# Designing a nanobody against a Micrococcaceae thioesterase

The target is a thioesterase family protein from Micrococcaceae, possibly just one domain of it.

Target sequence: MSPTEVPEHAFTCELQVRWSDQDVNEHVNNSRILTLTEEARVQATKAWTGVVPDARVVRALNVSFEHPIHYGPALIAHVWISRIGTSSFTFSHTLSQDGVRCAYIEATVVTIDPETKQSRPLSDQLRAALVPQLAAESVTGPGN

Starting nanobody, numbered sequentially rather than by an antibody scheme: EVQLVESGGGLVQAGGSLRLSCVASGILDEKGGLAWYRQPPGNERDWVATIVRTLTFYADSVKGRFTVSRDNAKNTLYLQMNSLEPEDTATYYCWDQSNQIWGQGTLVTVSS

The two are predicted to dock like this:
Amino acid sequence: MSPTEVPEHAFTCELQVRWSDQDVNEHVNNSRILTLTEEARVQATKAWTGVVPDARVVRALNVSFEHPIHYGPALIAHVWISRIGTSSFTFSHTLSQDGVRCAYIEATVVTIDPETKQSRPLSDQLRAALVPQLAAESVTGPGN
Amino acid sequence: EVQLVESGGGLVQAGGSLRLSCVASGILDEKGGLAWYRQPPGNERDWVATIVRTLTFYADSVKGRFTVSRDNAKNTLYLQMNSLEPEDTATYYCWDQSNQIWGQGTLVTVSS
């Protein structure tokens, strides 16, 4: 995959790596990287919506592990939206240390009705919060 | 740093109108979302309306009665509130998504 350009207004946060997240080679374990990535998108969602959590599930992850992540240097996440659909949307994340991109992650999320567990369309509030975060201008909605 | 100041709140009779303003101390990003939220007494903060560039989004409870707009030259977000109901009583906050900042709020009281 070609380098994904991080949008100017991407959400940025520092993720907390623990010494114990490393394996015997002093590399943060890949499963721990996914947990850290989830933290980044939770923080991003709160920042984008202000106050409203949504019931949602992850339907797909695509991950490129490009360089080892270590304990010590700050781990910086950038998070944005790469696609908005009718009942789903896709987060893009980069994780970097010392200015080097170490991982690229896409997570496709589906909004659900918490009582029935069925997918439902994005609320107008959520859609309004996601639109400014879209890196590409191809927004797919009903009737497009 | 950007700061947001709301104004225009007050006491109004049911059926009346108010126009709220939110003035930014810095440049508002035209591509970012600007929103109004409200917090009724004793309740959580609820979303009211958002403007992103030229797109507007409204909560169902205010559609047709409220209009969000912006004046980029004045760094100002507006909320025109018509046909006010007692249920619209709340502290109204503006929110700048790009800078992730809230205003301090302006109180709107709608008496029946």

Every structure here is computed, and every gain or loss in binding is a prediction that no experiment has checked.

## CDR3 and the target's Ala47–Gly50 stretch

Round 1 makes the change W95I, which is predicted to weaken binding. In the starting design, our first parent, Trp95 of CDR3 rests against the target's Ala47 and Gly50. With isoleucine there, the nanobody can no longer be placed reliably. Such small target residues leave the backbone accessible, and a broad, flat ring probably covers it better than a short, branched side chain. Trp95 stays.

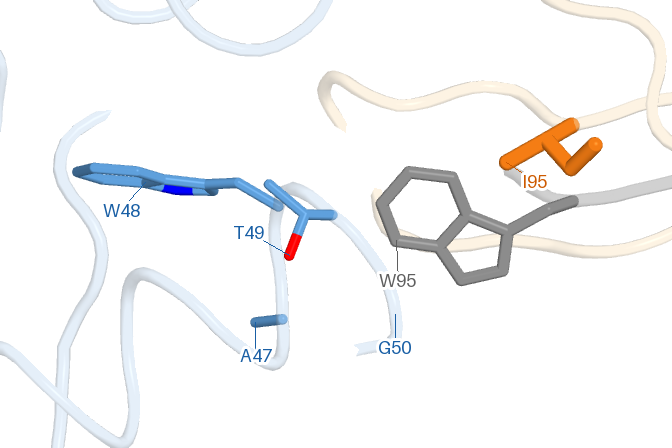
W95I beside target Ala47, Trp48, Thr49 and Gly50, with the old side chain gray, the new one orange and target residues blue. Here and below, any dashes link polar atoms that lie close in one sampled model; the text counts only contacts that most of the models share.

Round 2 tries W95E/Q97Y, and predicted binding is much weaker. The parent's Gln97 hydrogen bonds to the backbone of target Trp48 and Ala129, bonds to Gln133, and lies against Trp48 and Pro132. The variant has no dependable binding geometry. Tyrosine lacks the amide that both donates and accepts hydrogen bonds, while glutamate puts a charge where a ring was. Either could be costly, and neither is kept.

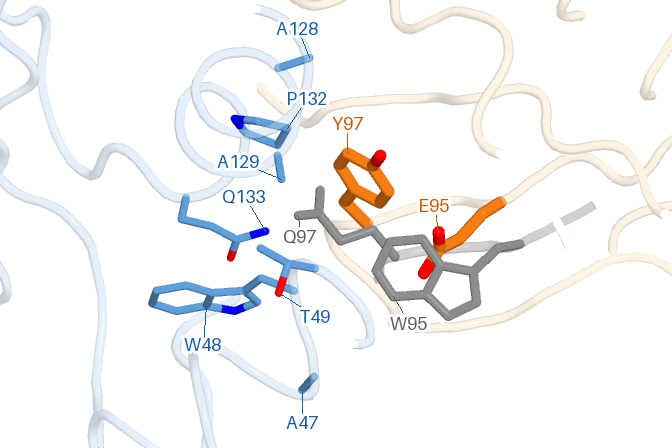
W95E/Q97Y with target Ala47, Trp48, Thr49, Ala129, Pro132 and Gln133.

## CDR1, CDR2 and the helical face around Ala128

In round 3, K31H/G33A is computed to be favorable. Both CDR1 positions only graze target Pro132, before and after, although Ala33 also brushes Ala128. Elsewhere, the binder's framework Tyr37 gains a hydrogen bond to target Gln125, and Gln97 loses its contact with Pro132. The pair may let the nanobody settle a little differently, but the local contacts explain little and neither change can claim the credit. This design becomes the parent.

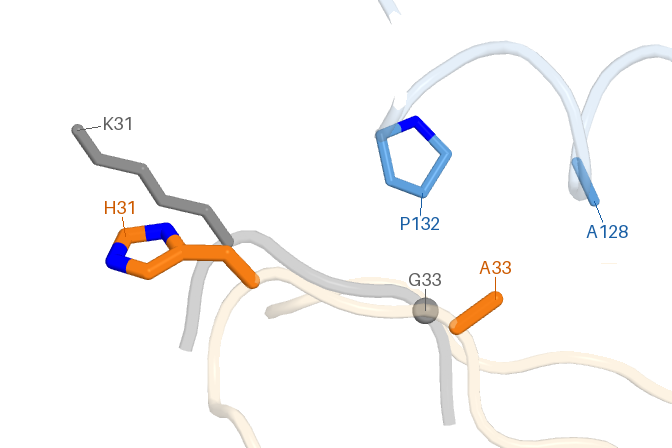
K31H/G33A near target Ala128 and Pro132.

Round 4 brings T50Y/F57S, which is far inferior by the score. Thr50 and Phe57 of CDR2 both sit against target Ala128 in the parent, whereas the variant's position is uncertain. One side chain grows and the other shrinks, so crowding at 50, lost nonpolar cover at 57, or both could be responsible. The parent stands.

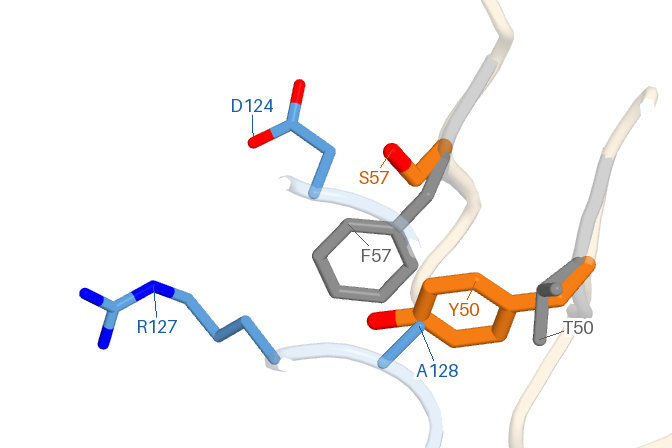
T50Y/F57S laid onto the parent's pose, with target Asp124, Arg127 and Ala128.

With Y58F/Q100E in round 5, predicted binding weakens sharply. The binder's Tyr58 has only marginal contact with target Asp124, and its Gln100 leans on target Ala47. After the changes, no trustworthy complex emerges. A carboxylate next to a nonpolar alanine may be hard to accommodate, though the missing tyrosine hydroxyl could also matter. Both changes are dropped.

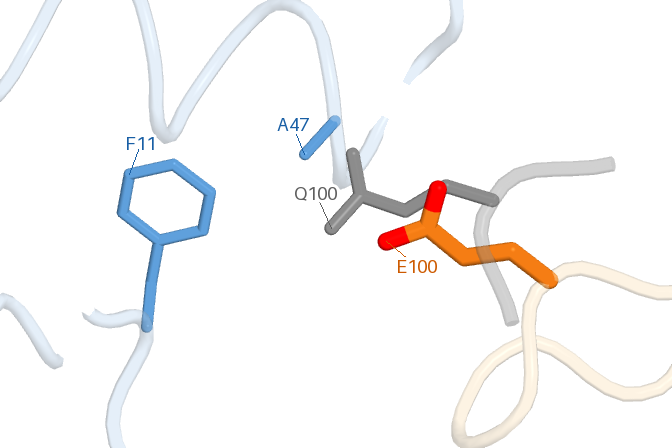
Q100E beside target Phe11 and Ala47.

Round 6 tests G32N/A33Y, a pair computed to be strongly unfavorable. In the parent, Gly32 skims target Pro132, and Ala33 skims both Ala128 and Pro132. The variant does not settle into a clear arrangement. Light contact need not mean spare room: tyrosine may be too large here, or the loop may depend on the backbone freedom of glycine. The small residues remain.

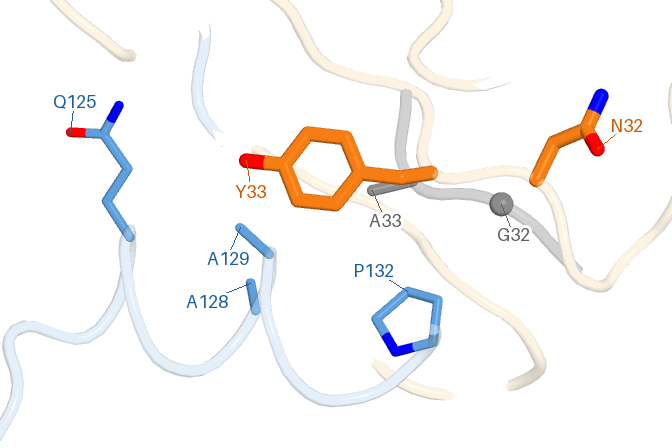
G32N/A33Y with target Gln125, Ala128, Ala129 and Pro132.

L55E/F57W, in round 7, is predicted to strengthen binding. Binder position 55 has no consistent target contact as either leucine or glutamate. At 57, phenylalanine meets only target Ala128, while tryptophan spans Asp124, Ala128 and Val131. These residues lie on successive turns of a helix, a surface well suited to a long, flat ring. That wider reach is a plausible source of the gain, although the changes are not tested separately. Both carry forward.

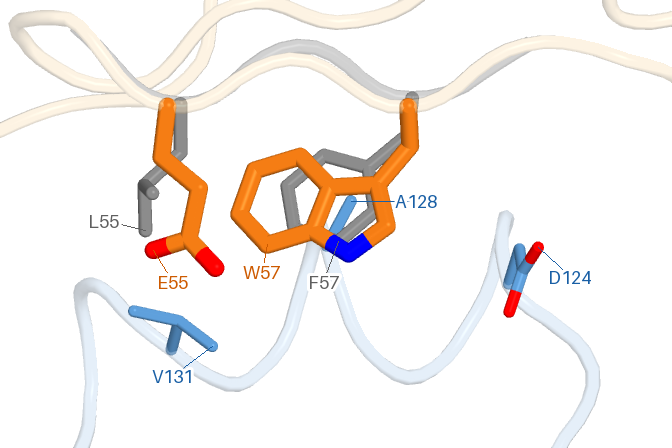
L55E/F57W with target Asp124, Ala128 and Val131.

Round 8 makes the single change V52Y, and the result is superior by the score. The binder's Val52 contacts target Pro132 alone, but Tyr52 covers Val131 as well. Aromatic rings often stack well against proline, and the larger side chain probably buries more of this nonpolar patch. Over in CDR1, His31 also gains a hydrogen bond to target His9, so some of the benefit may be indirect. Tyr52 joins the parent.

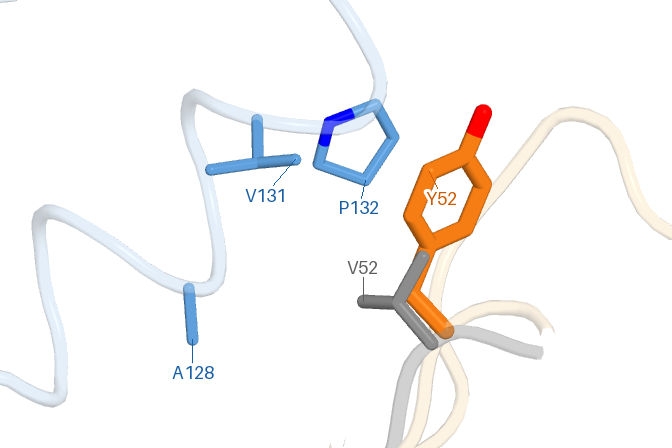
V52Y with target Ala128, Val131 and Pro132.

## The contacts around Trp48, Ala129 and His9

Round 9 combines Y52F/Q97R, and predicted binding is far weaker. The parent has Tyr52 on target Val131 and Pro132, and Gln97 bonded to Gln133 and the backbone of Trp48 and Ala129. The variant cannot be positioned with any certainty. Phenylalanine preserves the ring, which makes arginine the likelier culprit: it is longer than glutamine, charged, and unable to accept hydrogen bonds with its side chain. Neither change is adopted.

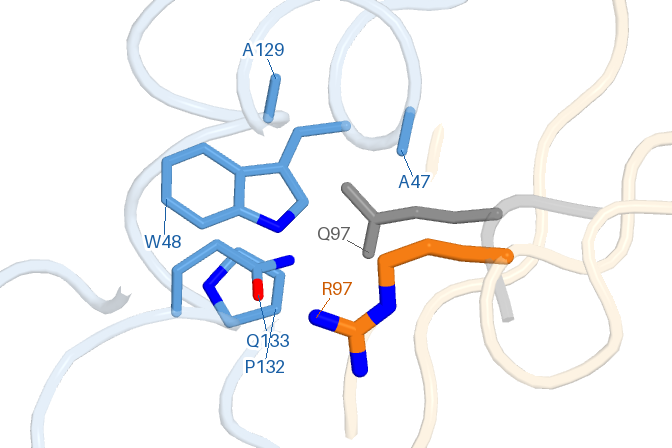
Q97R among target Ala47, Trp48, Ala129, Pro132 and Gln133.

In round 10, G32A/Q97L is computed to be highly unfavorable. Leucine is close to glutamine in size but has no polar groups. The hydrogen bonds from binder position 97 vanish, leaving only faint contact with target Trp48 and Ala129. Ala32 loses glycine's light touch on target Pro132, and although Ala33 now presses against that proline, His31 loses its bond to target His9. The result suggests that filling the space at 97 is not enough, though G32A may share the blame. The parent is retained.

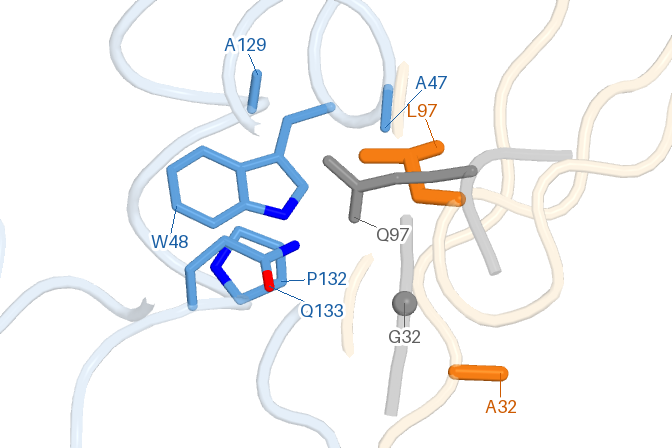
G32A/Q97L with target Ala47, Trp48, Ala129, Pro132 and Gln133.

Round 11 introduces H31Y/T50W, which is predicted to weaken binding greatly. The binder's Tyr31 still lies against target His9 but lacks the hydrogen bond that histidine makes. Trp50 touches target Ala128, as threonine does, and adds Ala129. That extra contact does not rescue the pair, perhaps because the ring crowds the helix or because the lost bond outweighs it. His31 and Thr50 stay.

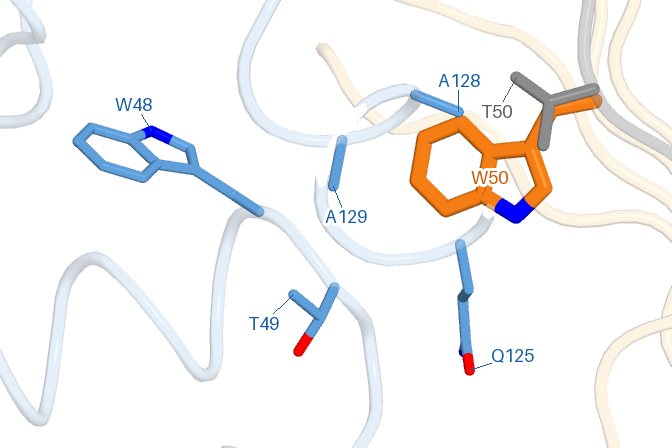
T50W with target Trp48, Thr49, Gln125, Ala128 and Ala129.

For H31L/W95T in round 12, predicted binding is much weaker. In this parent, His31 bonds to and rests on target His9, while Trp95 lies over target Thr49 and Gly50. Neither replacement holds a lasting contact, and the nanobody shifts on the target. The binder's Tyr37 loses its hydrogen bonds to Gln125 and the Thr49 backbone, and Gln97 loses its bond to the Trp48 backbone. Together with round 1, this suggests that Trp95 helps seat the nanobody so that other bonds can form. The pair is discarded.

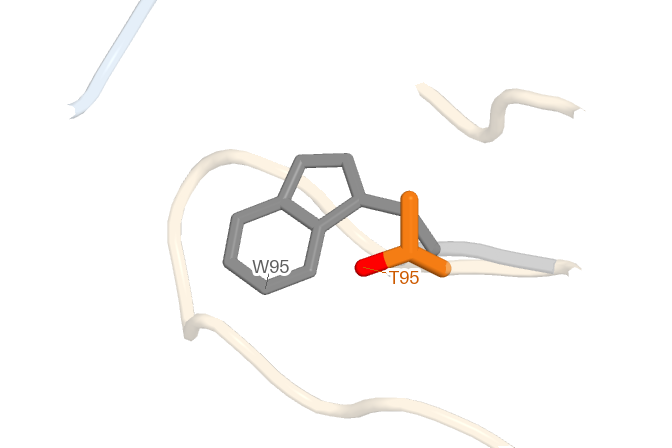
W95T with the old binder laid onto the new pose, where no target residue is close enough to be drawn.

## CDR2 along Ala128, Val131 and Pro132

Round 13 tries T50N alone, and it is inferior by the score. The binder's Asn50 contacts target Ala128 just as Thr50 does, so the contacts do not explain the decline. Possibly threonine's compact, branched shape and methyl group suit the alanine better than a polar amide does, an idea that also fits the bulky replacements in rounds 4 and 11. Threonine is kept.

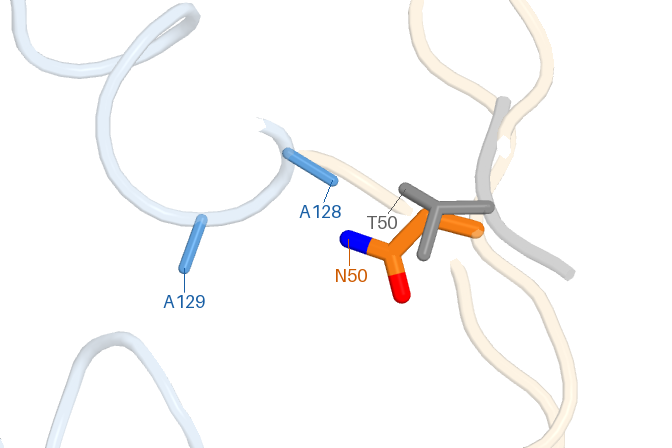
T50N beside target Ala128 and Ala129.

In round 14, T50R/E55R is computed to be very unfavorable. The parent's Thr50 sits on target Ala128, and its Glu55 by now just reaches Val131. With two arginines, the model finds no convincing placement. A long, charged side chain seems a poor match for the close contact at 50, though the charge reversal at 55 may contribute. The parent is unchanged.

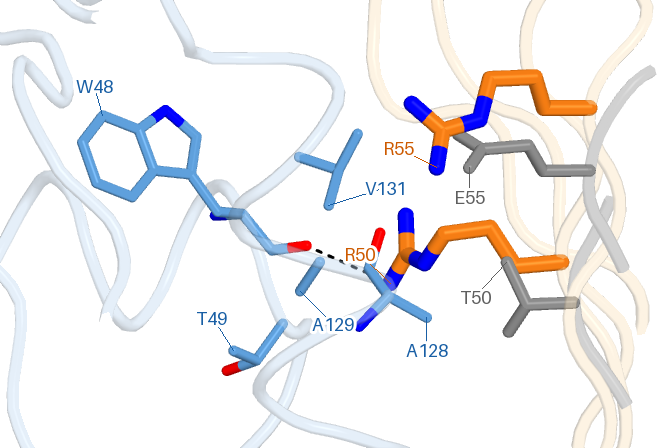
T50R/E55R with target Trp48, Thr49, Ala128, Ala129 and Val131.

Round 15 pairs T50N/Y52F, and binding is predicted to weaken. The binder's Asn50 keeps the contact with target Ala128, and Phe52 covers Val131 and Pro132 as tyrosine does. Farther away, Tyr37 loses its hydrogen bond to target Gln125, and Trp95 loses contact with target Thr49. Because T50N is unfavorable by itself, this says little about the value of the tyrosine hydroxyl. Neither change carries forward.

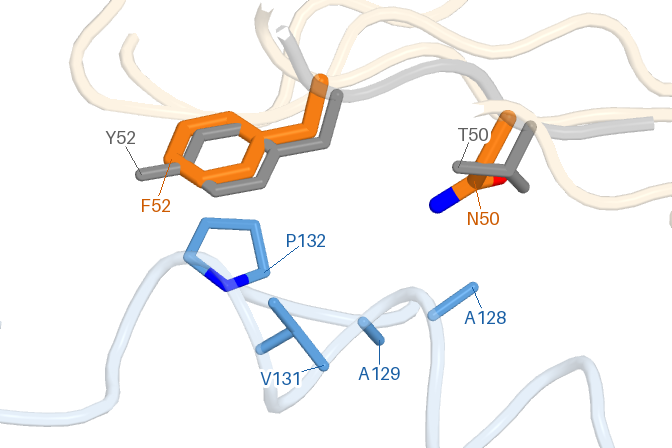
T50N/Y52F with target Ala128, Ala129, Val131 and Pro132.

Round 16 tests Y52W/E55Y, which leaves predicted binding about the same. The binder's Trp52 covers the same target residues as tyrosine, Val131 and Pro132, while Tyr55 gives up glutamate's slight contact with Val131. Unless the two changes offset each other, the patch seems to accept a larger ring without rewarding it. The parent stays.

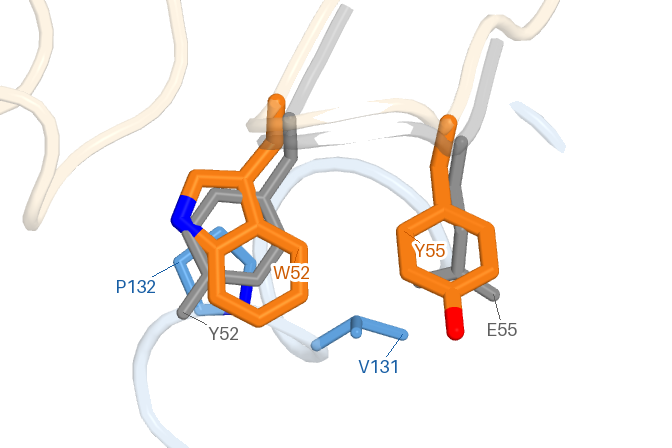
Y52W/E55Y beside target Val131 and Pro132.

## What this target wants

The best design comes from round 8 and carries K31H/G33A/V52Y/L55E/F57W. Its predicted binding is far stronger than that of the starting nanobody, and its interface is modelled with confidence.

Its sequence: EVQLVESGGGLVQAGGSLRLSCVASGILDEHGALAWYRQPPGNERDWVATIYRTETWYADSVKGRFTVSRDNAKNTLYLQMNSLEPEDTATYYCWDQSNQIWGQGTLVTVSS

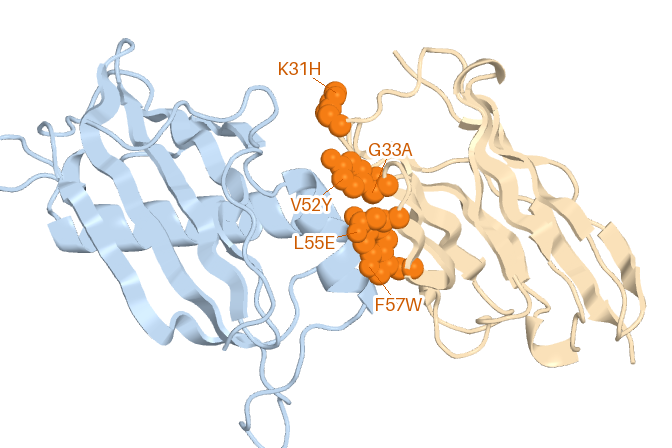
The whole final complex, with the target pale blue, the binder pale orange and side chains that differ from the start as orange spheres.

The predictions favor aromatic cover on the target's helical face, with the binder's Trp57 over Ala128 and Val131, and its Tyr52 over Val131 and Pro132. Tryptophan also appears tolerable at 52. Nearby, binder position 50 does best as a compact threonine against Ala128, while 55 contributes little direct contact.

In CDR3, the predictions favor the broad ring of Trp95 over target Thr49 and Gly50, and the amide of Gln97 linking target Trp48, Ala129 and Gln133. Neutral Gln100 rests on target Ala47. In CDR1, they favor His31 for its hydrogen bond to target His9, followed by small residues at 32 and 33. Much of this evidence comes from paired changes, so the individual preferences are tentative.

The binder's framework completes the modelled interface, although these residues are never varied. Tyr37 bonds to target Gln125 and the Thr49 backbone, Trp47 lies against Asp124 and Gln125, and Lys63 forms a salt bridge with Asp124.

The predictions argue against shrinking Trp95, giving up the amide at 97, adding bulk at 32, 33 or 50, and placing charges at 50, 95, 97 or 100. They favor larger rings where the target offers open nonpolar surface, provided the existing hydrogen bonds are preserved.